The target is a Cro/CI family transcriptional regulator from Eikenella, possibly a single domain of it.

Target (residues unprefixed): MEKVPLLEYARKNGQYRTAKDLKISQGAVSKAISSGRNIFVYHKNGKLFAEEIRAFPVARHERREVG

Starting antibody Fv (heavy chain H:, light chain L:, each numbered sequentially): VH: QVQLPESGPRLVKPSETLSLTCSVSGESIGTSHASFTWIRQHPGKGLEWIGNIDRNGSTNYSPSLKTRLTISIDTSKNQFYLRLNSATAADTAVYYCARFSNRRPIATGEFHRKAVWGQGTTVTVSS VL: DIVMTQSPLSLPVTPGEPASISCRSSQSLLDSDGDNYLDWYLQKPGQSPQLLIYLASNRASGVPDRFSGSGSGTYFTLKISRVEAEDVGVYYCMQSLQAPVTFGQGTKVEIK

Co-folded model of the target and the binder:
């Protein structure tokens, strides 16, 4: 399985199964989804992992000026 | 393995445009969440970030170069480009393209923040 | 701009001895996510820079465990527990928290 958005994976599989697969609490899954962050899940060696992908650099300095 | 060879003219005349191509292999830049970046190193000096571009064409530019600088991307050719107008001797440097990504594990597991650099190409601005 | 200041700028070393390089930033590199957006690179003679440490303390793949990074906020340290001849080159810290991305001036490590 390639990398899939966490929200999409949890919608298809349910938060309980997602939490079990990631070996974290359901509350942690819920918080990760609600964070508004760019979080993906992927399989490695038969286990499910989650990572956040962020821009490089994190903040776009020149876009801070709004008239 | 991701590789990023730089190409373009090694000699540029003053006032002309410095143009470089970065050819990416080992991943599709059109589906990558990475930052495609230009960095240069003046003779005997440290590293200077020039700017970056993402798969959607969104850019960040160094303030000191912004008025002369264009970075562009062609996902169909798997390439991104540097154009620096009105070149001067001060633009003489080794130019690197690089690929950076910020990834952070949320659940237990290995997270590898990838940074891959090209081999660099020397560009001399001289009459 | 976030200014990155390395110390020392020149570090002659004896193989087998420890070495330490510091990096200060003019602003905190700690993001709200709890990560410090500070990386360390080594540029060996005639080569492109290579990543050693990312997010202040994580060794990149293939980097020997004699390299370690520490620090948070505005002060960071790279340590080499026992310097080897292959460790010579110029070490750079880099911040990726905000544009423009900025580097320290470099620390030249050489055998004395």

All structures and binding effects here are computed, not measured, and may be mistaken.

The first mutant is L:Asp33Ser, in CDR-L1. The aspartate lies against Arg37 and forms a salt bridge with Arg54, but sits near the like-charged Glu52. With serine in place, the binder is predicted to roughly match the starting design, which remains the working design. Serine only grazes the arginines, so lost attraction and relieved repulsion may cancel.

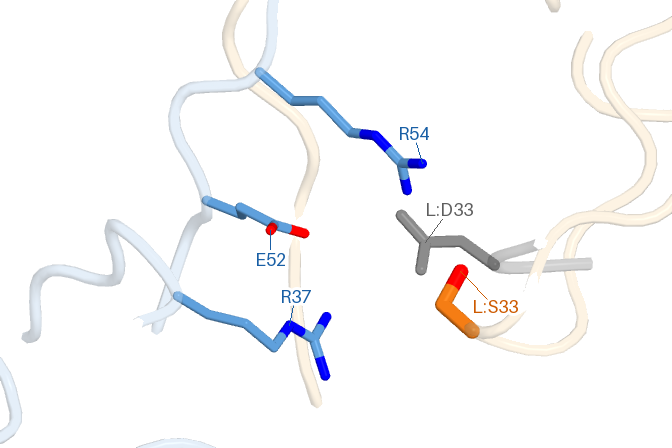
L:Asp33Ser near Arg37, Glu52 and Arg54, with the old side chain gray, the new one orange and target residues blue. In every panel, a dashed line is a polar contact in that particular model; only those that persist from model to model count as bonds in the text.

Next come H:Ser35Ala and H:Ala107Arg. The CDR-H1 serine touches Phe56 and hydrogen-bonds to its backbone, while the CDR-H3 alanine rests on Leu22. Against the working design, this mutant is predicted to bind tighter, and both replacements are kept. H:Ala35 still touches Phe56. H:Arg107 lies along Leu22, Lys23 and Phe49 and hydrogen-bonds to the backbones of Asp21, Leu48 and Ala50. That reach may help, though neither replacement is tested alone.

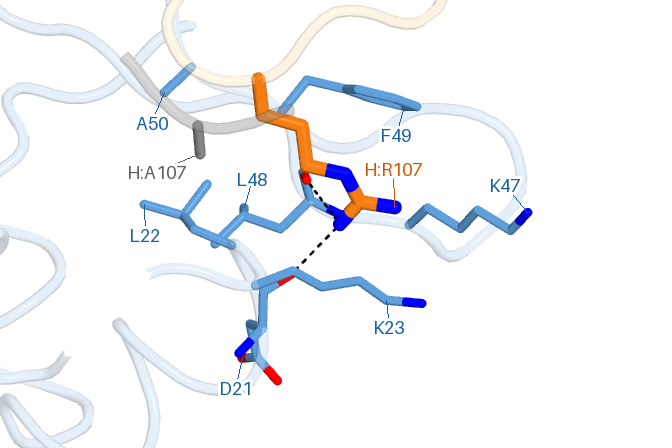
H:Ala107Arg beside Asp21, Leu22, Lys23, Leu48, Phe49 and Ala50.

H:Asn52Val changes a CDR-H2 residue that hydrogen-bonds to the Phe56 backbone. Relative to the working design, it sharply lowers predicted affinity. No reliable binding arrangement emerges. Valine's side chain cannot make that bond, which probably anchors the target loop.

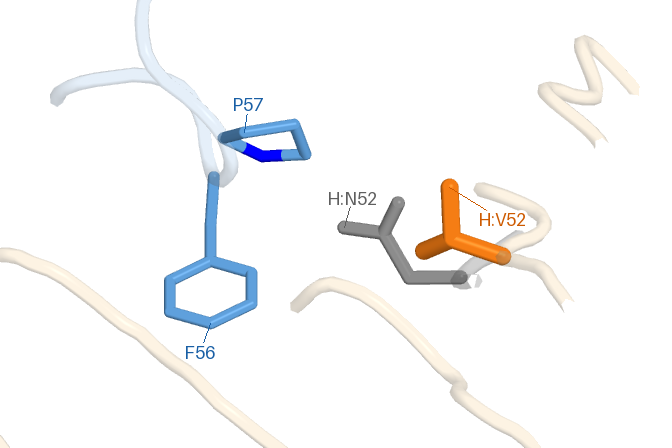
H:Asn52Val beside Phe56 and Pro57.

H:His33Tyr is paired with L:Val101Ile. The histidine sits on the strand residues Phe40 and Ile53, and the CDR-L3 valine on Phe56 and Pro57. With both replacements, affinity will probably fall steeply. The complex cannot be placed with confidence. Both side chains grow, so crowding is plausible at either site.

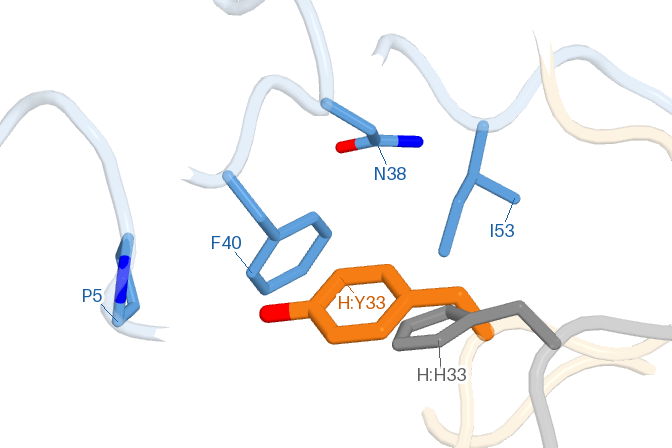
H:His33Tyr near Asn38, Phe40 and Ile53.

H:Glu110Gln neutralizes a CDR-H3 residue that forms a salt bridge with Lys44. With glutamine present, the binder's hold is expected to loosen greatly. Glutamine finds no lasting partner, and CDR-H2 loses hydrogen bonds to Arg60. The side chains are similar in size, which suggests that the charge matters.

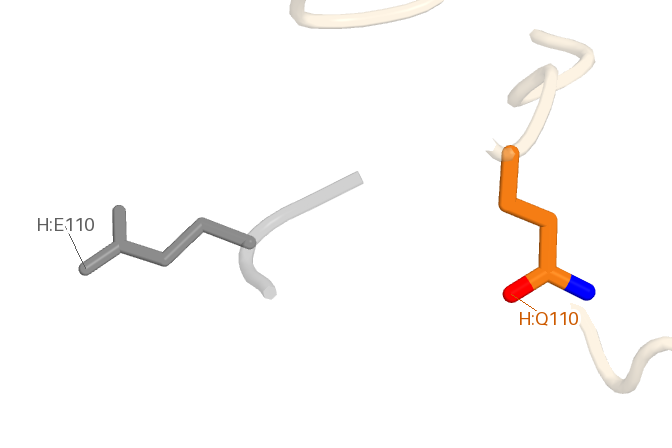
H:Glu110Gln, with the old binder overlaid on the new pose and no target residue close enough to draw.

H:Arg107Ala removes the arginine lying along Leu22, Lys23 and Phe49, while L:Tyr37Trp enlarges a CDR-L1 ring touching Val58. With these in place, the binder is predicted to about equal the working design, which stands. The binder shifts, alanine makes no persistent contact, and tryptophan covers Arg54 as well as Val58. Either the new contacts compensate or the arginine contributes less than it appears to.

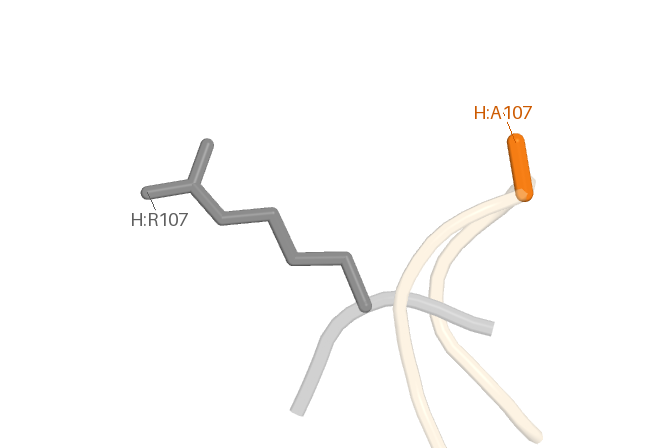
H:Arg107Ala, with the old binder overlaid on the new pose and no target residue within drawing range.

L:Asp33Glu lengthens the acid paired with Arg54. Compared with the working design, the mutant is predicted to bind more weakly. Glutamate touches Arg54 without forming the salt bridge. Since serine was tolerated, awkward placement of a longer acid is a likelier cause than the lost bridge alone.

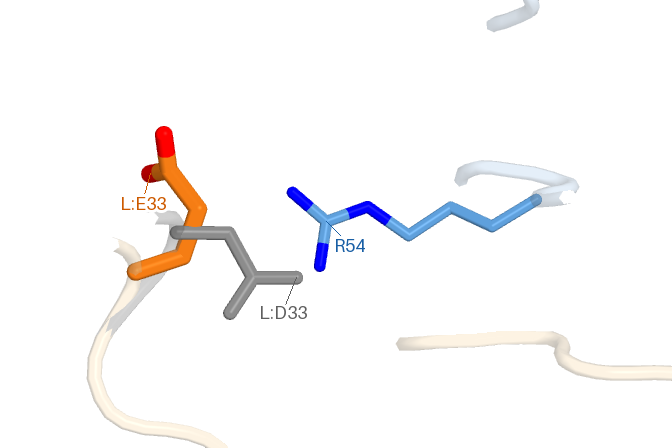
L:Asp33Glu beside Arg54.

H:Asn102Tyr alters a CDR-H3 residue that touches Arg54 and Phe56, pairs backbones with Arg54 and hydrogen-bonds to the Ala55 backbone. It lowers predicted affinity from the working design's level. Tyrosine keeps everything but the Ala55 bond, while neighboring residues lose contact with Glu52. A compact amide seems to suit this stretch of backbone better than a ring.

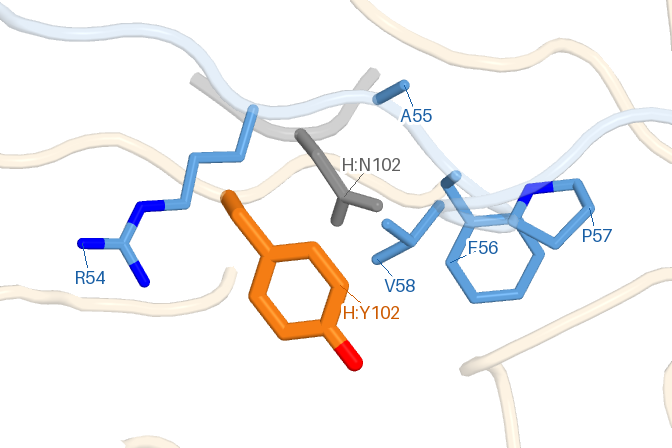
H:Asn102Tyr beside Arg54, Ala55 and Phe56.

H:Arg103Gly removes a side chain that forms a salt bridge with Glu51 but lies near the positive Lys3. With this replacement, affinity will probably drop sharply. Glycine only brushes Glu51, Glu52 and Ile53, and its neighbors lose packing on Glu52. Losing the side chain and making the loop more flexible likely outweigh any relief from Lys3.

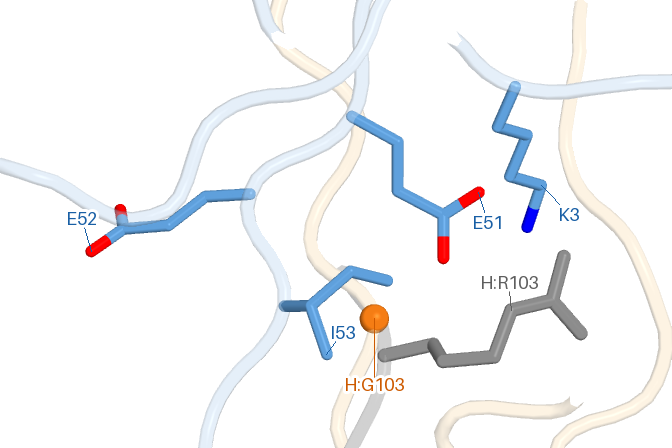
H:Arg103Gly near Lys3, Glu51, Glu52 and Ile53.

H:Asn52Val returns alongside H:Asn60Trp, replacing asparagines that hydrogen-bond to the Phe56 backbone and to Arg60, respectively. With both present, the modelled hold loosens drastically. No dependable pose is found. The valine did as much alone, so little can be learned about the tryptophan.

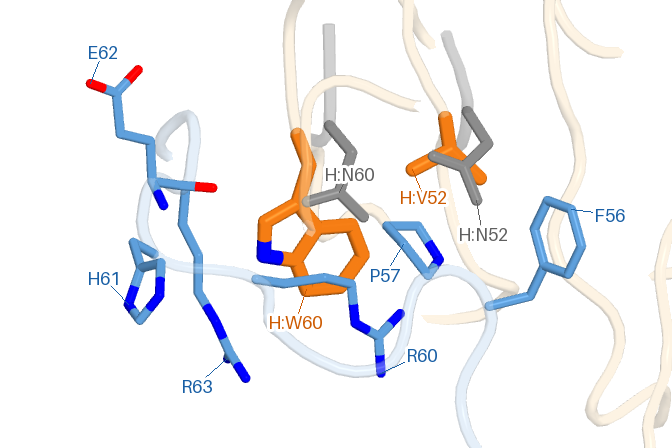
H:Asn52Val and H:Asn60Trp near Phe56, Pro57, Arg60 and Arg63.

H:Ser58Lys and H:Phe100Tyr change a CDR-H2 serine hydrogen-bonded to Arg60 and a CDR-H3 ring lying against Phe56. With these in place, the binder is predicted to underperform the working design. Lysine hardly reaches Arg60, while tyrosine keeps the Phe56 contact. A positive charge near arginine could be responsible, as could a hydroxyl in nonpolar surroundings.

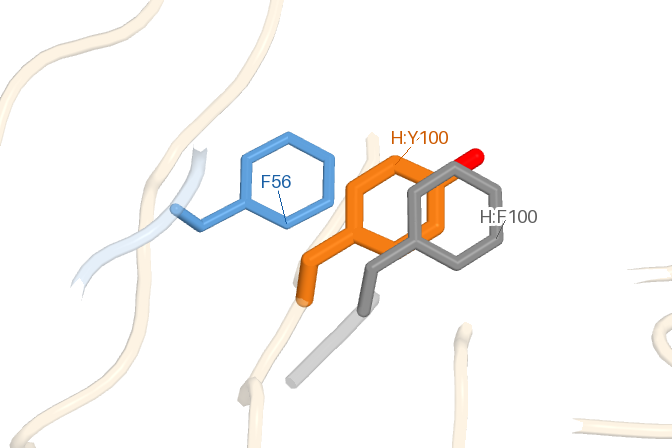
H:Phe100Tyr beside Phe56.

H:Ser101Arg comes with L:Tyr37Phe. The CDR-H3 serine just brushes Phe56, and the tyrosine rests on Val58. Against the working design, this mutant is predicted to bind far more weakly. Its position on the target is uncertain. A bulky, charged arginine near Phe56 is the more drastic change and the likelier cause, though it is not isolated.

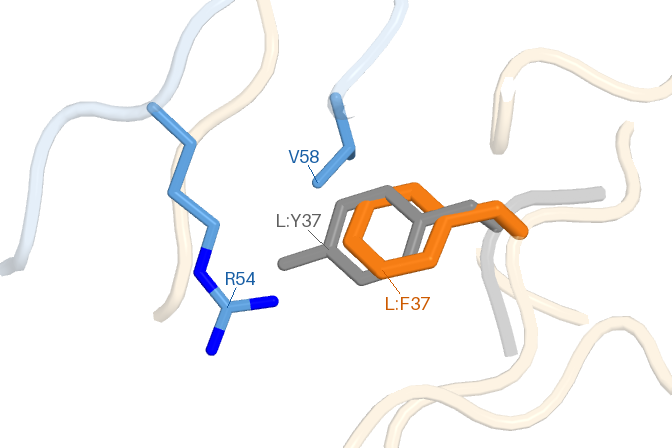
L:Tyr37Phe near Arg54 and Val58.

H:His33Leu and L:Tyr37Ile swap rings for branched side chains, the former against Phe40 and Ile53 and the latter against Val58. Together they bring predicted affinity below the working design's. Those contacts all survive, but CDR-H2 loses hydrogen bonds to Arg60. The local contacts offer no clear explanation.

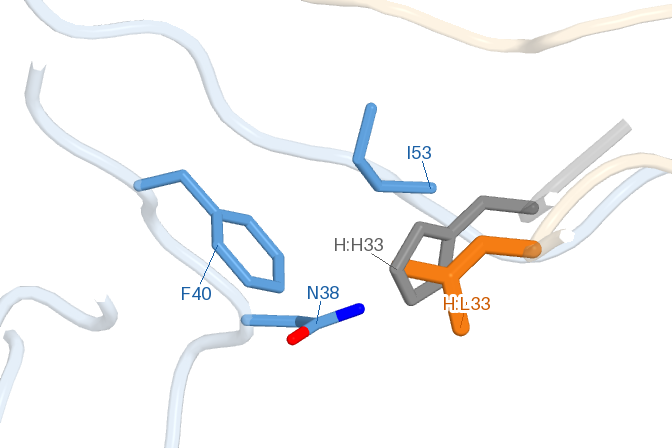
H:His33Leu near Asn38, Phe40 and Ile53.

H:Pro105Ser changes a CDR-H3 residue that only skims Ala50 and Glu51. With this replacement, affinity will probably increase, and the mutant becomes the working design. Serine makes just as little contact, but H:Arg103 now lies against Glu51 and H:Arg107 against Ile24, although hydrogen bonds to Arg60 are lost. Removing proline's constraint may let the loop settle along the target strand.

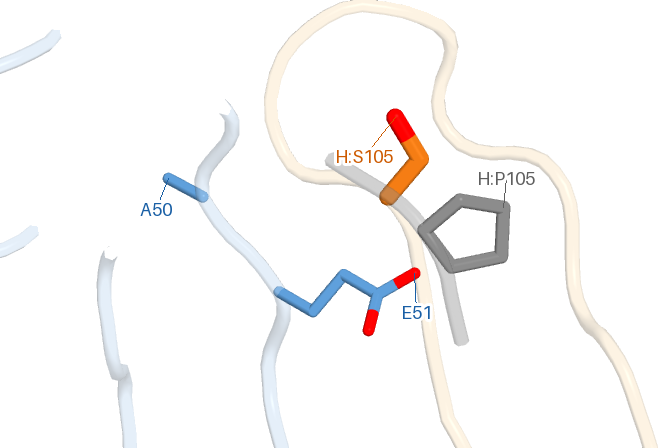
H:Pro105Ser near Ala50 and Glu51.

H:Ala35Arg is combined with L:Tyr37Met. The alanine touches Phe56, and the tyrosine, still on Val58, now also hydrogen-bonds to Arg54. With both present, the binder's hold is expected to stay about the same, so neither is adopted. Arginine keeps the Phe56 contact and methionine the Val58 contact, suggesting that both sites accept varied side chains and that the tyrosine's hydrogen bond is dispensable.

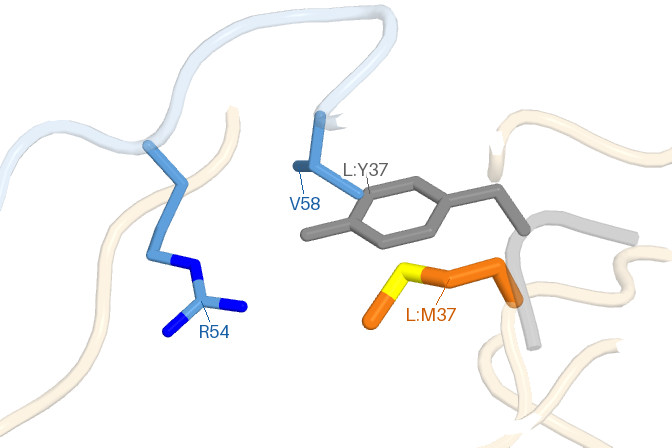
L:Tyr37Met near Arg54 and Val58.

H:Phe111Asp replaces a CDR-H3 ring lying against Arg54. With aspartate in place, the binder is predicted to fall far short of the working design. Despite its complementary charge, aspartate makes no stable contact, and H:Arg113 leaves Phe56. The ring may support the loop's shape as well as touch the target.

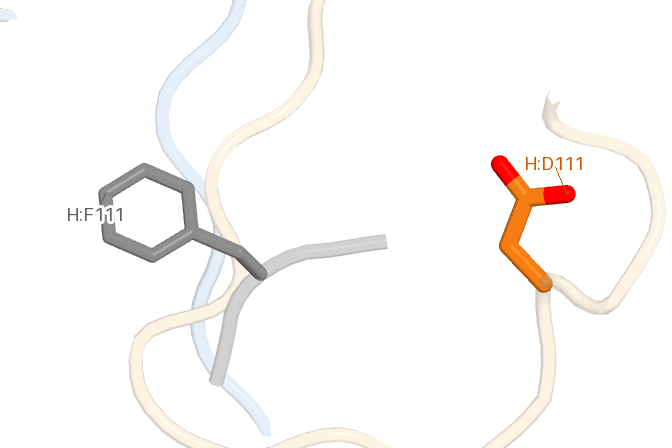
H:Phe111Asp, with the old binder overlaid on the new pose and no target residue near enough to show.

H:Ile106Leu is tried with L:Tyr37Phe. The isoleucine touches Ile39, Ala50 and Glu51 and pairs backbones with Ala50, while the tyrosine contacts Val58 and Arg54. Versus the working design, the mutant is predicted to bind tighter, and both replacements carry forward. Leucine keeps the backbone bond and now reaches Ile24 and the helical Ala32, perhaps fitting this nonpolar patch better. Phenylalanine keeps Val58 and gives up the Arg54 bond. The credit cannot be divided, but this result points further toward H:Ser101Arg as the earlier problem.

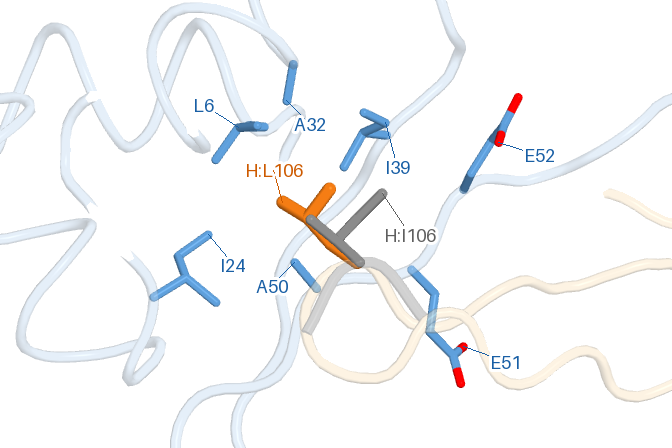
H:Ile106Leu among Ile24, Ala32, Ile39, Ala50 and Glu51.

H:Leu106Met and H:Phe111Ser replace the leucine on Ile24, Ala32 and Ala50 and a ring that now only grazes Arg54. Together they greatly lower predicted affinity relative to the working design. Methionine trades Ile24 and Ala32 for Ile39, serine hydrogen-bonds to Arg54, and H:Asn102 loses its Ala55 bond. Either replacement could be responsible, though the aspartate result also suggests that the loop needs H:Phe111.

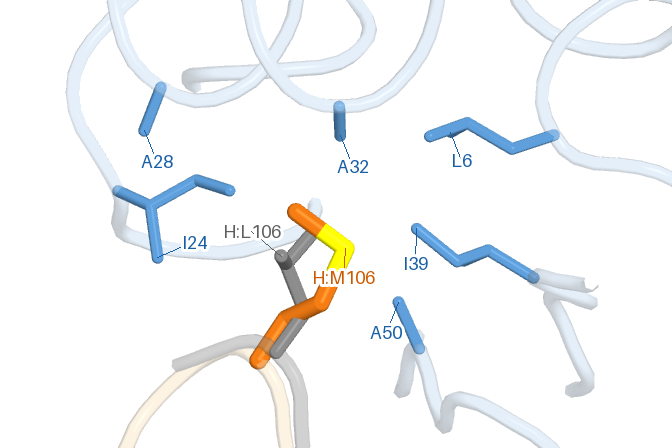
H:Leu106Met near Ile24, Ala32, Ile39 and Ala50.

The best design carries H:Ser35Ala, H:Pro105Ser, H:Ile106Leu, H:Ala107Arg and L:Tyr37Phe. It is predicted to bind far better than the start, with moderate confidence in its interface.

Best design: VH: QVQLPESGPRLVKPSETLSLTCSVSGESIGTSHAAFTWIRQHPGKGLEWIGNIDRNGSTNYSPSLKTRLTISIDTSKNQFYLRLNSATAADTAVYYCARFSNRRSLRTGEFHRKAVWGQGTTVTVSS VL: DIVMTQSPLSLPVTPGEPASISCRSSQSLLDSDGDNFLDWYLQKPGQSPQLLIYLASNRASGVPDRFSGSGSGTYFTLKISRVEAEDVGVYYCMQSLQAPVTFGQGTKVEIK

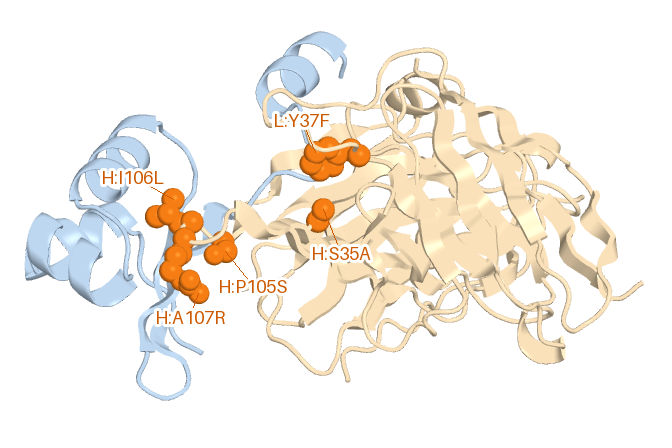
The final complex, with the target pale blue, the binder pale orange and side chains that differ from the start as orange spheres.

The predictions favor a binder that grips the target from Ala50 through Ala59, pairing with its backbone and surrounding Phe56 with nonpolar surface. They favor asparagines at H:52 and H:102 for the backbone of Phe56 and Ala55, arginine at H:103 beside Glu51, and serine over proline at H:105. The best combination puts leucine at H:106 against Ile24, Ala32 and Ala50, phenylalanine at L:37 against Val58, and histidine at H:33 against Phe40 and Ile53. H:Glu110 and H:Phe111 are worth keeping, although neither makes firm target contact in the final model. H:35 and L:37 appear more forgiving, and the need for H:Arg107 is unsettled.

The predictions disfavor removing those asparagines or H:Arg103, lengthening the acid at L:33, and putting small polar residues at H:111. Less certainly, they also disfavor added bulk at H:33, H:101 or L:101 and a positive charge facing Arg60.